Q: The target is a TF-B3 domain-containing protein from Salicaceae: MEVLMEKKLSQTDIEYRLAFPTSSLRAFPMPEGETAVYFEATDTLENEWNFRLSIRGENDRYTKPVITGDWLQFVRDKGLKVGDKIFLTREEGVNGVRYSIRAERKIFKVWANVQ

The starting nanobody, numbered sequentially along its chain, is: QVQLQESGGGLVQAGGSLRLSCTTSGFTISDYAMSWFRQAPGEEREFVGAIRGNGGRIDYADSVKGRFTISRDNAKNTFYLQMNSLKTEDTAVYYCAAMLYVNGSGRREEFYKYWGQGTQVTVSS

Backbone model:
């Protein structure tokens, strides 16, 4: 199991798009000329979410990866808030690569799963 | 420029066979999910089948399973649909499409970035 992202959600993440760490881009190789790829992630209730990972150039020098697609619907469905923690993981399964997404919320100084 | 071009459509009698080709340029076909969709007059476009780039897993719509076969030739950048036991309800314009898609069924047409112009298949009784 490979952790692609573990982060606390910012206001921008809740309102517009999920910022994705550049160091994890190698998990999503893109052929020349492509700046986006779709992938399906499964939540802890076995619901499927179709996310779009995209790269935007900034000042002609760097990629700035973001996740969109079903992301805002996922936020609304789970009632995610600023400060909640998101986990995106990748693993090899019998039927190929699988992605999983889950969230945690800090309640009384303890992190608990958001279902 | 990315281009997809279908060929092989035409008129065929019910029970007959037809093979569609989708010739691609501007990308390496093995890196993409490739699919066939079809649209009959007055109907919404519907999924026929797809082959995924990451291992070549193939998925078919229930209405064509067992009769249609999807394949690809990566060296020729060509994607195929072999249609056997054709029925009049298979009459439609057939489209090939492509997207970067790491996993999933490939059934959602709104995710496909590149589309061919379509080729008409007409099955007469």
């Amino acid at each position: 199991m490979e952790v692609l992202m573990e982060k606390k959600l910012s206001q921008t993440d809740i309102e517009y798009r999920l910022a994705f760490p550049t160091s994890s881009l190698r998990a999503f190789p893109m052929p020349e000329g492509e700046t986006a790829v779709y992938f399906e992630a499964t939540d802890t209730l076995e619901n499927e979410w179709n996310f779009r990972l995209s790269i935007r150039g900034e000042n002609d020098r760097y990629t700035k990866p973001v996740i969109t697609g079903d992301w805002l619907q996922f936020v609304r469905d789970k009632g995610l808030k600023v400060g909640d923690k998101i986990f995106l993981t990748r693993e090899e399964g019998v039927n190929g690569v699988r992605y999983s997404i889950r969230a945690e919320r800090k309640i009384f100084k303890v992190w608990a799963n958001v279902q | 420029q990315v281009q997809l071009q279908e060929s092989g459509g035409g008129l065929v009698q019910a029970g007959g066979s037809l093979r569609l080709s989708c010739t691609t340029s501007g990308f390496t076909i093995s890196d993409y999910a490739m699919s066939w969709f079809r649209q009959a007059p007055g109907e919404e476009r519907e999924f026929v089948g797809a082959i995924r780039g990451n291992g070549g897993r193939i998925d078919y719509a229930d209405s064509v399973k067992g009769r249609f076969t999807i394949s690809r030739d990566n060296a020729k950048n060509t994607f195929y649909l072999q249609m056997n036991s054709l029925k009049t309800e298979d009459t439609a314009v057939y489209y090939c499409a492509a997207m970067l898609y790491v996993n999933g069924s490939g059934r959602r047409e709104e995710f496909y970035k590149y589309w061919g112009q379509g080729t008409q298949v007409t099955v007469s009784s």

A: Every structure and outcome here is a computed prediction, with no experiment to confirm it.

Q: Where does the Y32L design land relative to the starting nanobody?

A: Below it in predicted binding. The binder's Y32, in the CDR1 loop, rests against target E34 and hydrogen-bonds to it. Leucine has no hydroxyl for that bond, which may explain the drop, though the variant has no reliable pose to inspect.

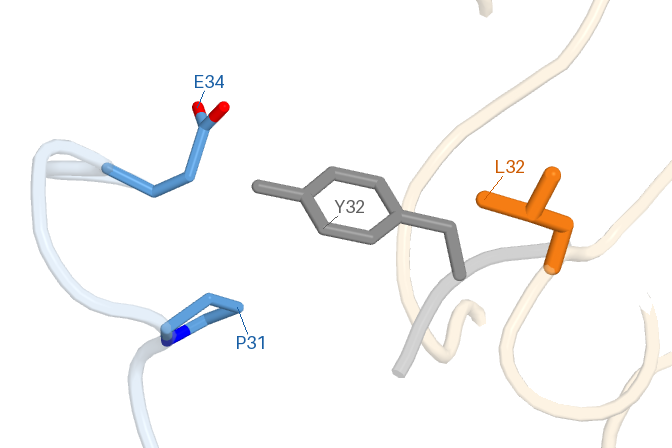
Y32L beside target P31 and E34, with the old side chain gray, the new one orange and target residues blue. The close-ups each come from a single predicted structure, whose polar contacts are dashed; the text goes by what most predictions agree on, which may be fewer bonds.

Q: What's the binding verdict on F111Y with Y114E?

A: Unfavorable: weaker predicted binding. In the parent's CDR3, F111 lies against target Y38 and N50, while Y114 touches and hydrogen-bonds to target E34. The new pose is uncertain. A glutamate near E34 could be repelled, but this design cannot separate the two changes.

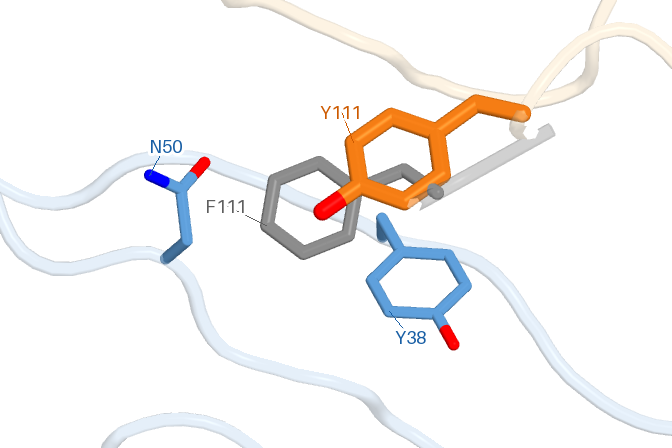
F111Y with target Y38 and N50.

Q: In what direction, if any, does L100A move binding?

A: Upward in the prediction, so this design becomes the parent. Alanine at this CDR3 position gives up target M30 but keeps P31, E34, V37 and the backbone hydrogen bond with Y38. Binder N103 gains a bond to the backbone of target V97, while binder V102 leaves target F28. A smaller side chain may let the loop settle more easily along the target's strand.

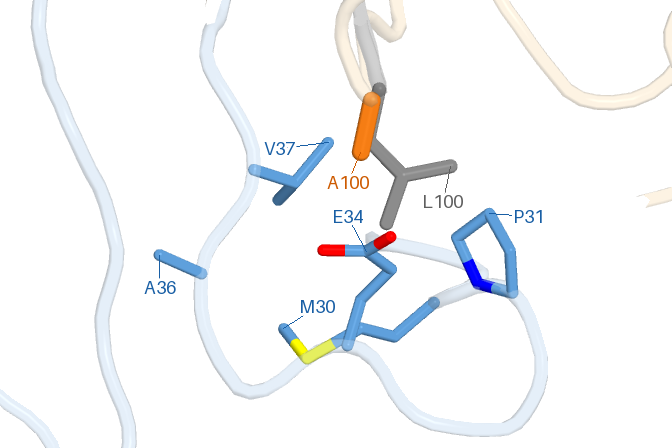
L100A among target M30, P31, E34, A36 and V37.

Q: Would R57K be a step backward?

A: More like standing still: predicted binding is about the same, and the parent stays. Arginine and lysine at this CDR2 position both hydrogen-bond to the backbone of target N95, so one long, positive side chain seems to stand in for the other.

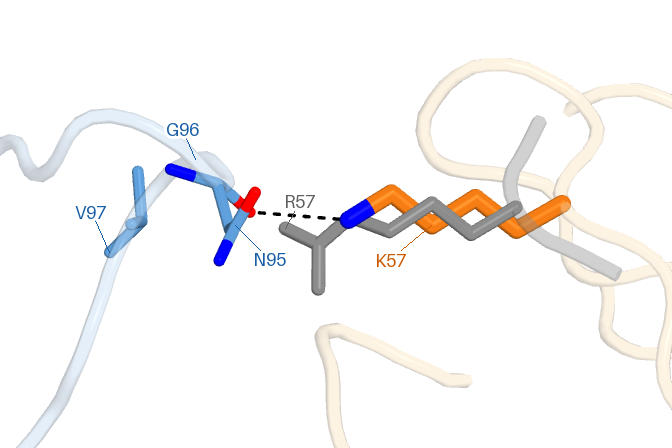
R57K near target N95, G96 and V97.

Q: If we swap in M34L and R57K together, does the binder hold on any differently?

A: Yes, it is predicted to hold on better, and both changes carry forward. Neither methionine nor leucine at CDR1 position 34 touches the target steadily, and K57 now has no steady contact either. Binder N103 gains packing against target E40 and loses its bond to V97, while binder F111 reaches target G69. Since R57K alone is neutral, M34L appears to matter, by itself or with the lysine, perhaps through the nanobody's internal packing.

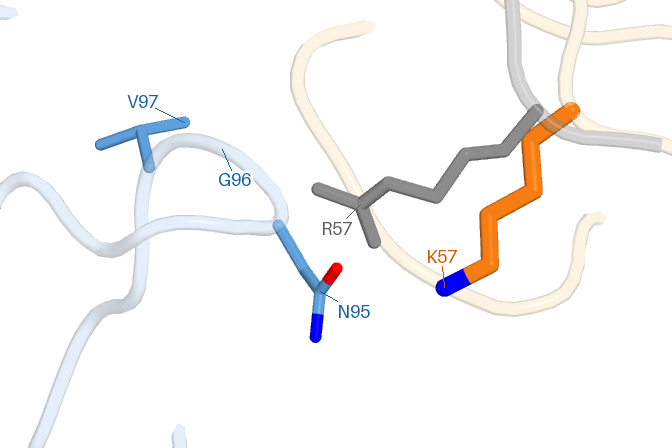
R57K with target N95, G96 and V97.

Q: How would you characterize the effect of N103F?

A: Very unfavorable: predicted binding suffers greatly. The parent's N103, in CDR3, hydrogen-bonds to the backbone of target E40 and nestles against E40 and Y99. Phenylalanine is bulkier and lacks the amide for that bond. Either could matter, but the variant cannot be placed reliably.

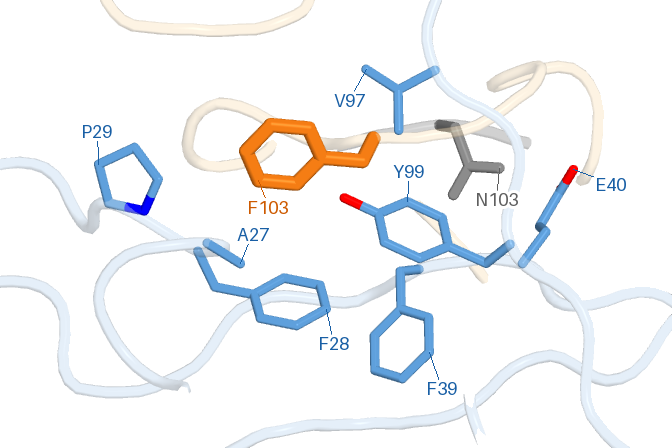
N103F amid target F28, F39, E40, V97 and Y99.

Q: Where does G104I with Y114F land relative to the parent?

A: Far below it in predicted binding, with no dependable pose. Binder G104 only grazes target E40, but glycine allows backbone shapes that isoleucine resists. Y114F removes the hydroxyl that can bond to target E34. Either CDR3 change, or both, could be responsible.

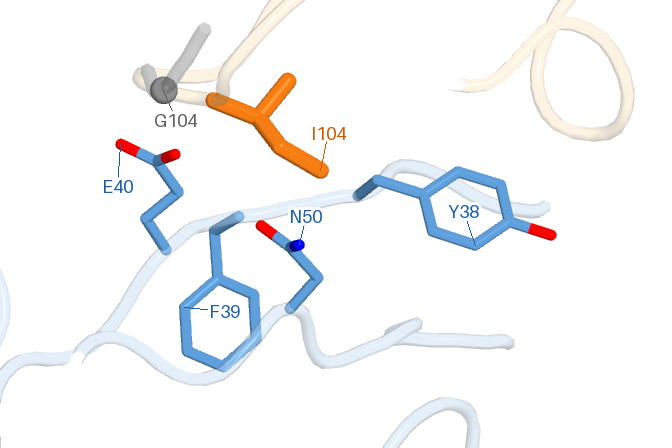
G104I near target Y38, F39, E40 and N50.

Q: What's the verdict on V102Y?

A: Unfavorable: binding is expected to weaken. The parent's V102, in CDR3, sits against target V37 and Y99 and pairs backbone to backbone with Y38. Tyrosine keeps V37 and the pairing, reaches F28 and P29, and bonds to the P29 backbone, but loses Y99. The new contacts apparently do not make up for valine's fit in this hydrophobic patch.

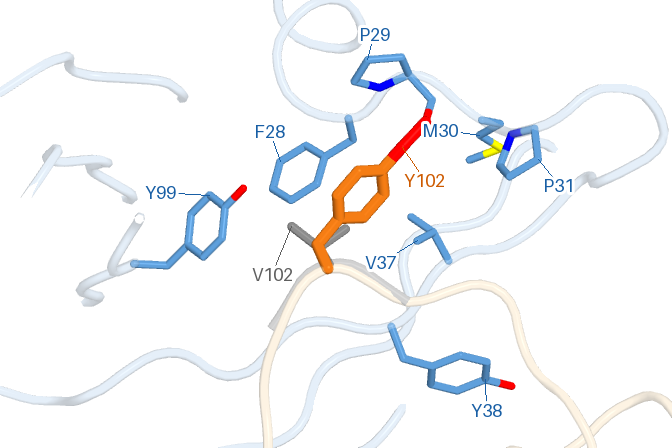
V102Y among target F28, P29, V37, Y38 and Y99.

Q: Which way, if any, does V102L move binding?

A: Downward, as modelled. Leucine also trades target Y99 for F28 and P29. Binder A100 loses target E34, and binder N103 loses both its packing and its bond with target E40, bonding to the V97 backbone instead. The longer side chain seems to shift its neighbors in the loop.

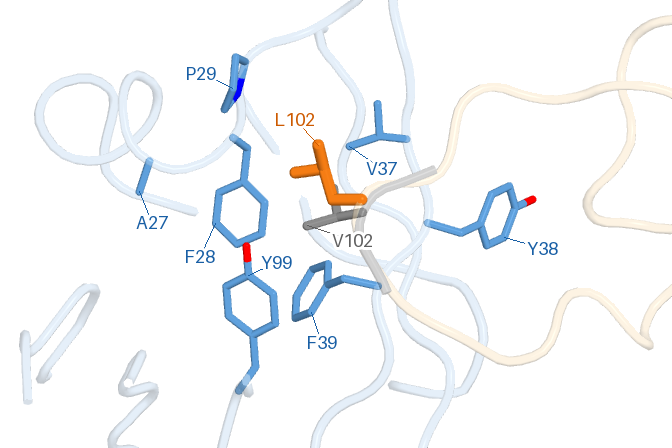
V102L among target F28, P29, V37, Y38, F39 and Y99.

Q: Would A100I be a step backward?

A: Yes, predicted binding worsens sharply. The parent's alanine fits against target P31, E34 and V37 while its backbone bonds to Y38. The variant has no trustworthy pose, but since leucine also trails alanine, bulk here plausibly hinders the close approach of the two backbones.

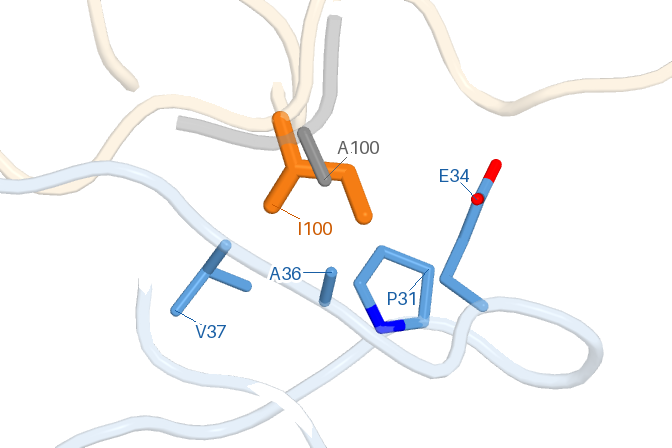
A100I beside target P31, E34, A36 and V37.

Q: With Y32P and V102T swapped in, does the binder hold on any differently?

A: Yes, it is predicted to lose much of its hold, and its placement becomes uncertain. Proline removes the tyrosine that lies against target P31 and bonds to E34. Threonine keeps valine's shape but brings a polar hydroxyl to the spot facing target V37 and Y99. Their separate costs are unknown.

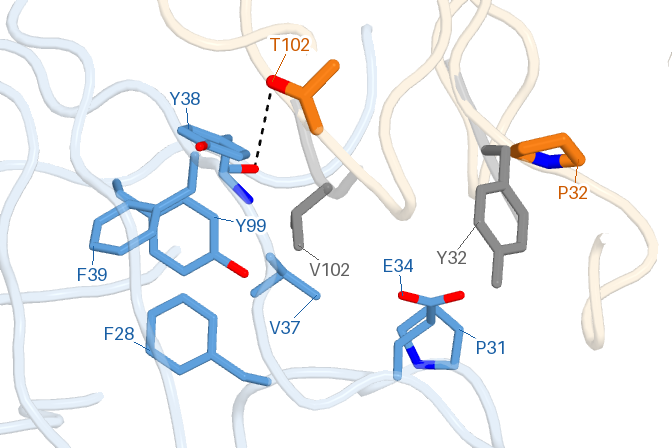
V102T and Y32P with target F28, P31, E34, V37, Y38 and Y99.

Q: How would you characterize F111Y on its own?

A: Unfavorable: computed binding suffers. The parent's F111 touches target Y38, N50 and G69, and its backbone hydrogen-bonds to Y38. Tyrosine retains only the packing against Y38, although binder V102 picks up target F28. The added hydroxyl may keep the ring from seating as before.

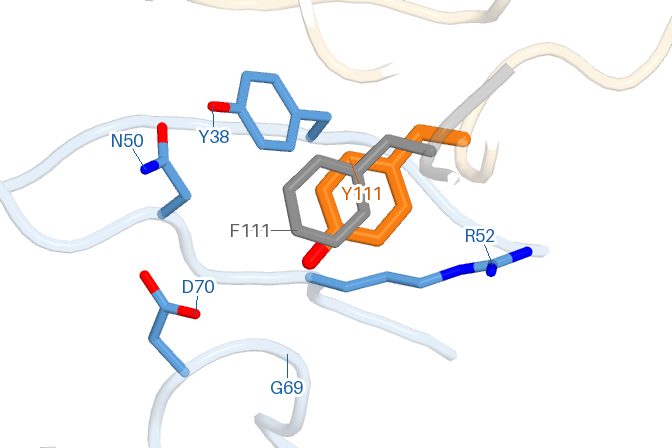
F111Y among target Y38, N50, R52, G69 and D70.

Q: Where does the Y32N design land relative to the parent?

A: Far below it in predicted binding, with no reliable pose. Asparagine can form hydrogen bonds, but it is probably too short to replace tyrosine's bond to target E34, and it has no ring to lay against P31 and E34.

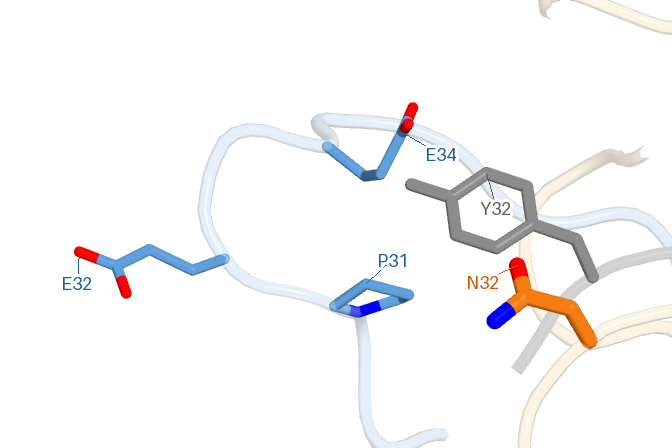
Y32N beside target P31, E32 and E34.

Q: What's the binding verdict on M99W with N103L?

A: Strongly unfavorable: much weaker predicted binding. In the parent's CDR3, M99 leans on target Y38, and N103 bonds to the backbone of target E40. Tryptophan may crowd the first site, and leucine's side chain cannot bond at the second. The pose is unresolved, and neither change can be singled out.

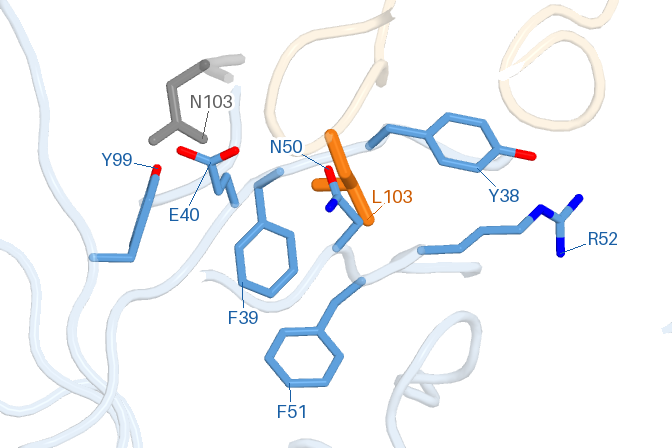
N103L, with the variant laid onto the parent's pose, near target Y38, F39, E40, N50 and Y99.

Q: In what direction, if any, does S105V move binding?

A: Upward in the prediction, making this the new parent. Serine at this CDR3 position only brushes target E40, and valine only brushes N50. Elsewhere, binder K57 gains a salt bridge to target E40, binder Y101 meets target F39 and E40, and binder F111 leaves target G69. The benefit looks indirect, perhaps because branched valine restricts the loop's shape.

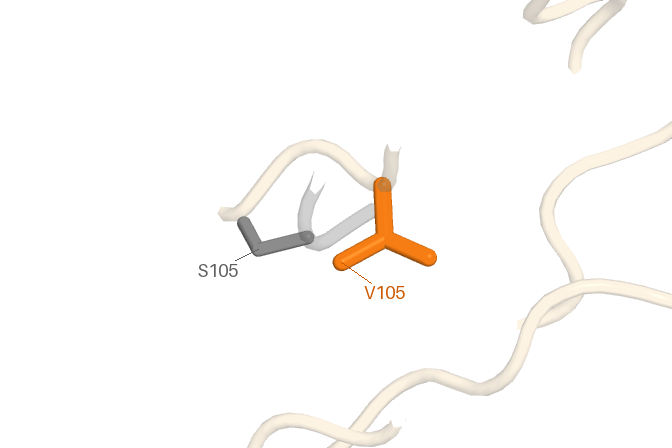
S105V, with no target residue close enough to be drawn.

Q: Would A100P be a step backward?

A: No, a predicted step forward, and the change is kept. Like alanine, proline touches target P31, E34 and V37 and keeps the backbone bond with Y38. Binder V102 gains target F28 and the backbone of binder V105 bonds to target E40, while binder Y101 leaves target F39 and E40. Proline's compact ring may hold the loop in a suitable shape without crowding it.

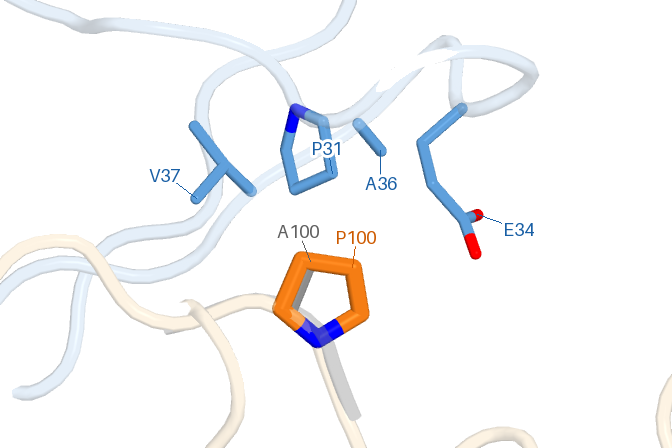
A100P beside target P31, E34, A36 and V37.

Q: If we swap in Y32I and E110F, does the hold change?

A: Yes, the modelled hold is far weaker. Isoleucine makes no lasting contact where tyrosine engages target P31 and E34, and CDR3 position 110 only skims target Y38 with either residue. Binder K57 gains a salt bridge to target E48, while binder V102 loses target F28. The drop fits the other Y32 replacements, though E110F may contribute.

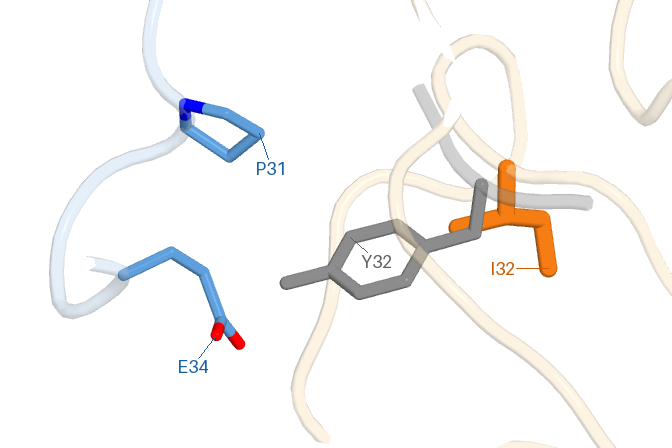
Y32I beside target P31 and E34.

Q: How would you characterize the effect of V102W?

A: Unfavorable: predicted binding suffers. The parent's valine now touches target F28, P29, V37, F39 and Y99. Tryptophan exchanges P29 for L53 and keeps the rest, including the backbone bond with Y38. These contacts alone do not explain the loss, though all three larger replacements trail valine, which suggests limited room.

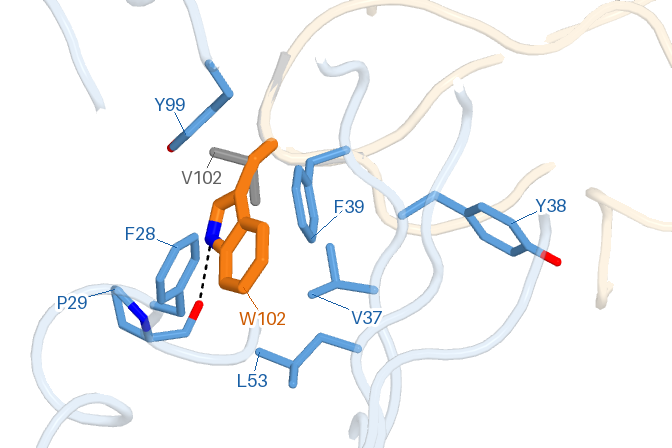
V102W among target F28, P29, V37, F39, L53 and Y99.

Q: Which design comes out best overall?

A: The one carrying M34L, R57K, L100P and S105V relative to the start, with far better predicted binding and a confidently modelled interface: QVQLQESGGGLVQAGGSLRLSCTTSGFTISDYALSWFRQAPGEEREFVGAIRGNGGKIDYADSVKGRFTISRDNAKNTFYLQMNSLKTEDTAVYYCAAMPYVNGVGRREEFYKYWGQGTQVTVSS

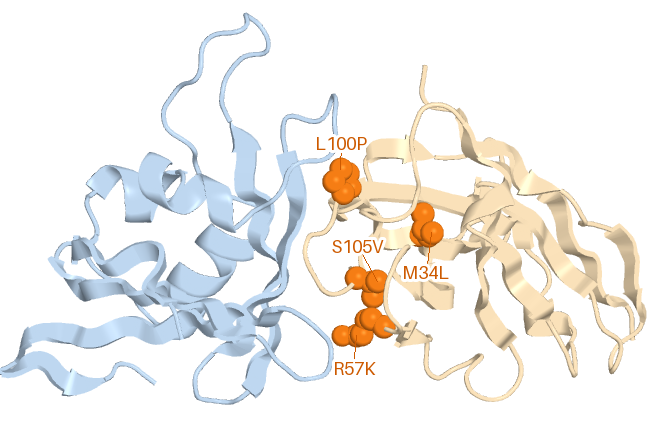
The whole final complex, with the target pale blue, the binder pale orange and the side chains that differ from the start as orange spheres.

Q: What does this target want from a binder?

A: The predictions favor a CDR3 that pairs its backbone with the target's strand at Y38, through binder positions 100 and 102. Both prefer compact side chains: proline, then alanine, at 100, and valine at 102 against target F28, P29, V37, F39 and Y99. Next to them, binder N103 offers a small amide to the backbone of target E40.

Aromatic residues flank this core. Binder Y32 and Y114 hydrogen-bond to target E34, which also forms a salt bridge with binder K113, while binder Y101 and F111 cover target Y38 and N50. Binder K57 and R108 add salt bridges to target E40 and D70, respectively. Valine at 105, and leucine at 34 alongside K57, appear to help indirectly.

The predictions argue against replacing the binder's Y32, adding bulk at 100 or 102, putting phenylalanine at 103, or adding a hydroxyl to F111. Keeping its M99, G104 and Y114 also looks prudent, though their replacements appear only alongside other changes.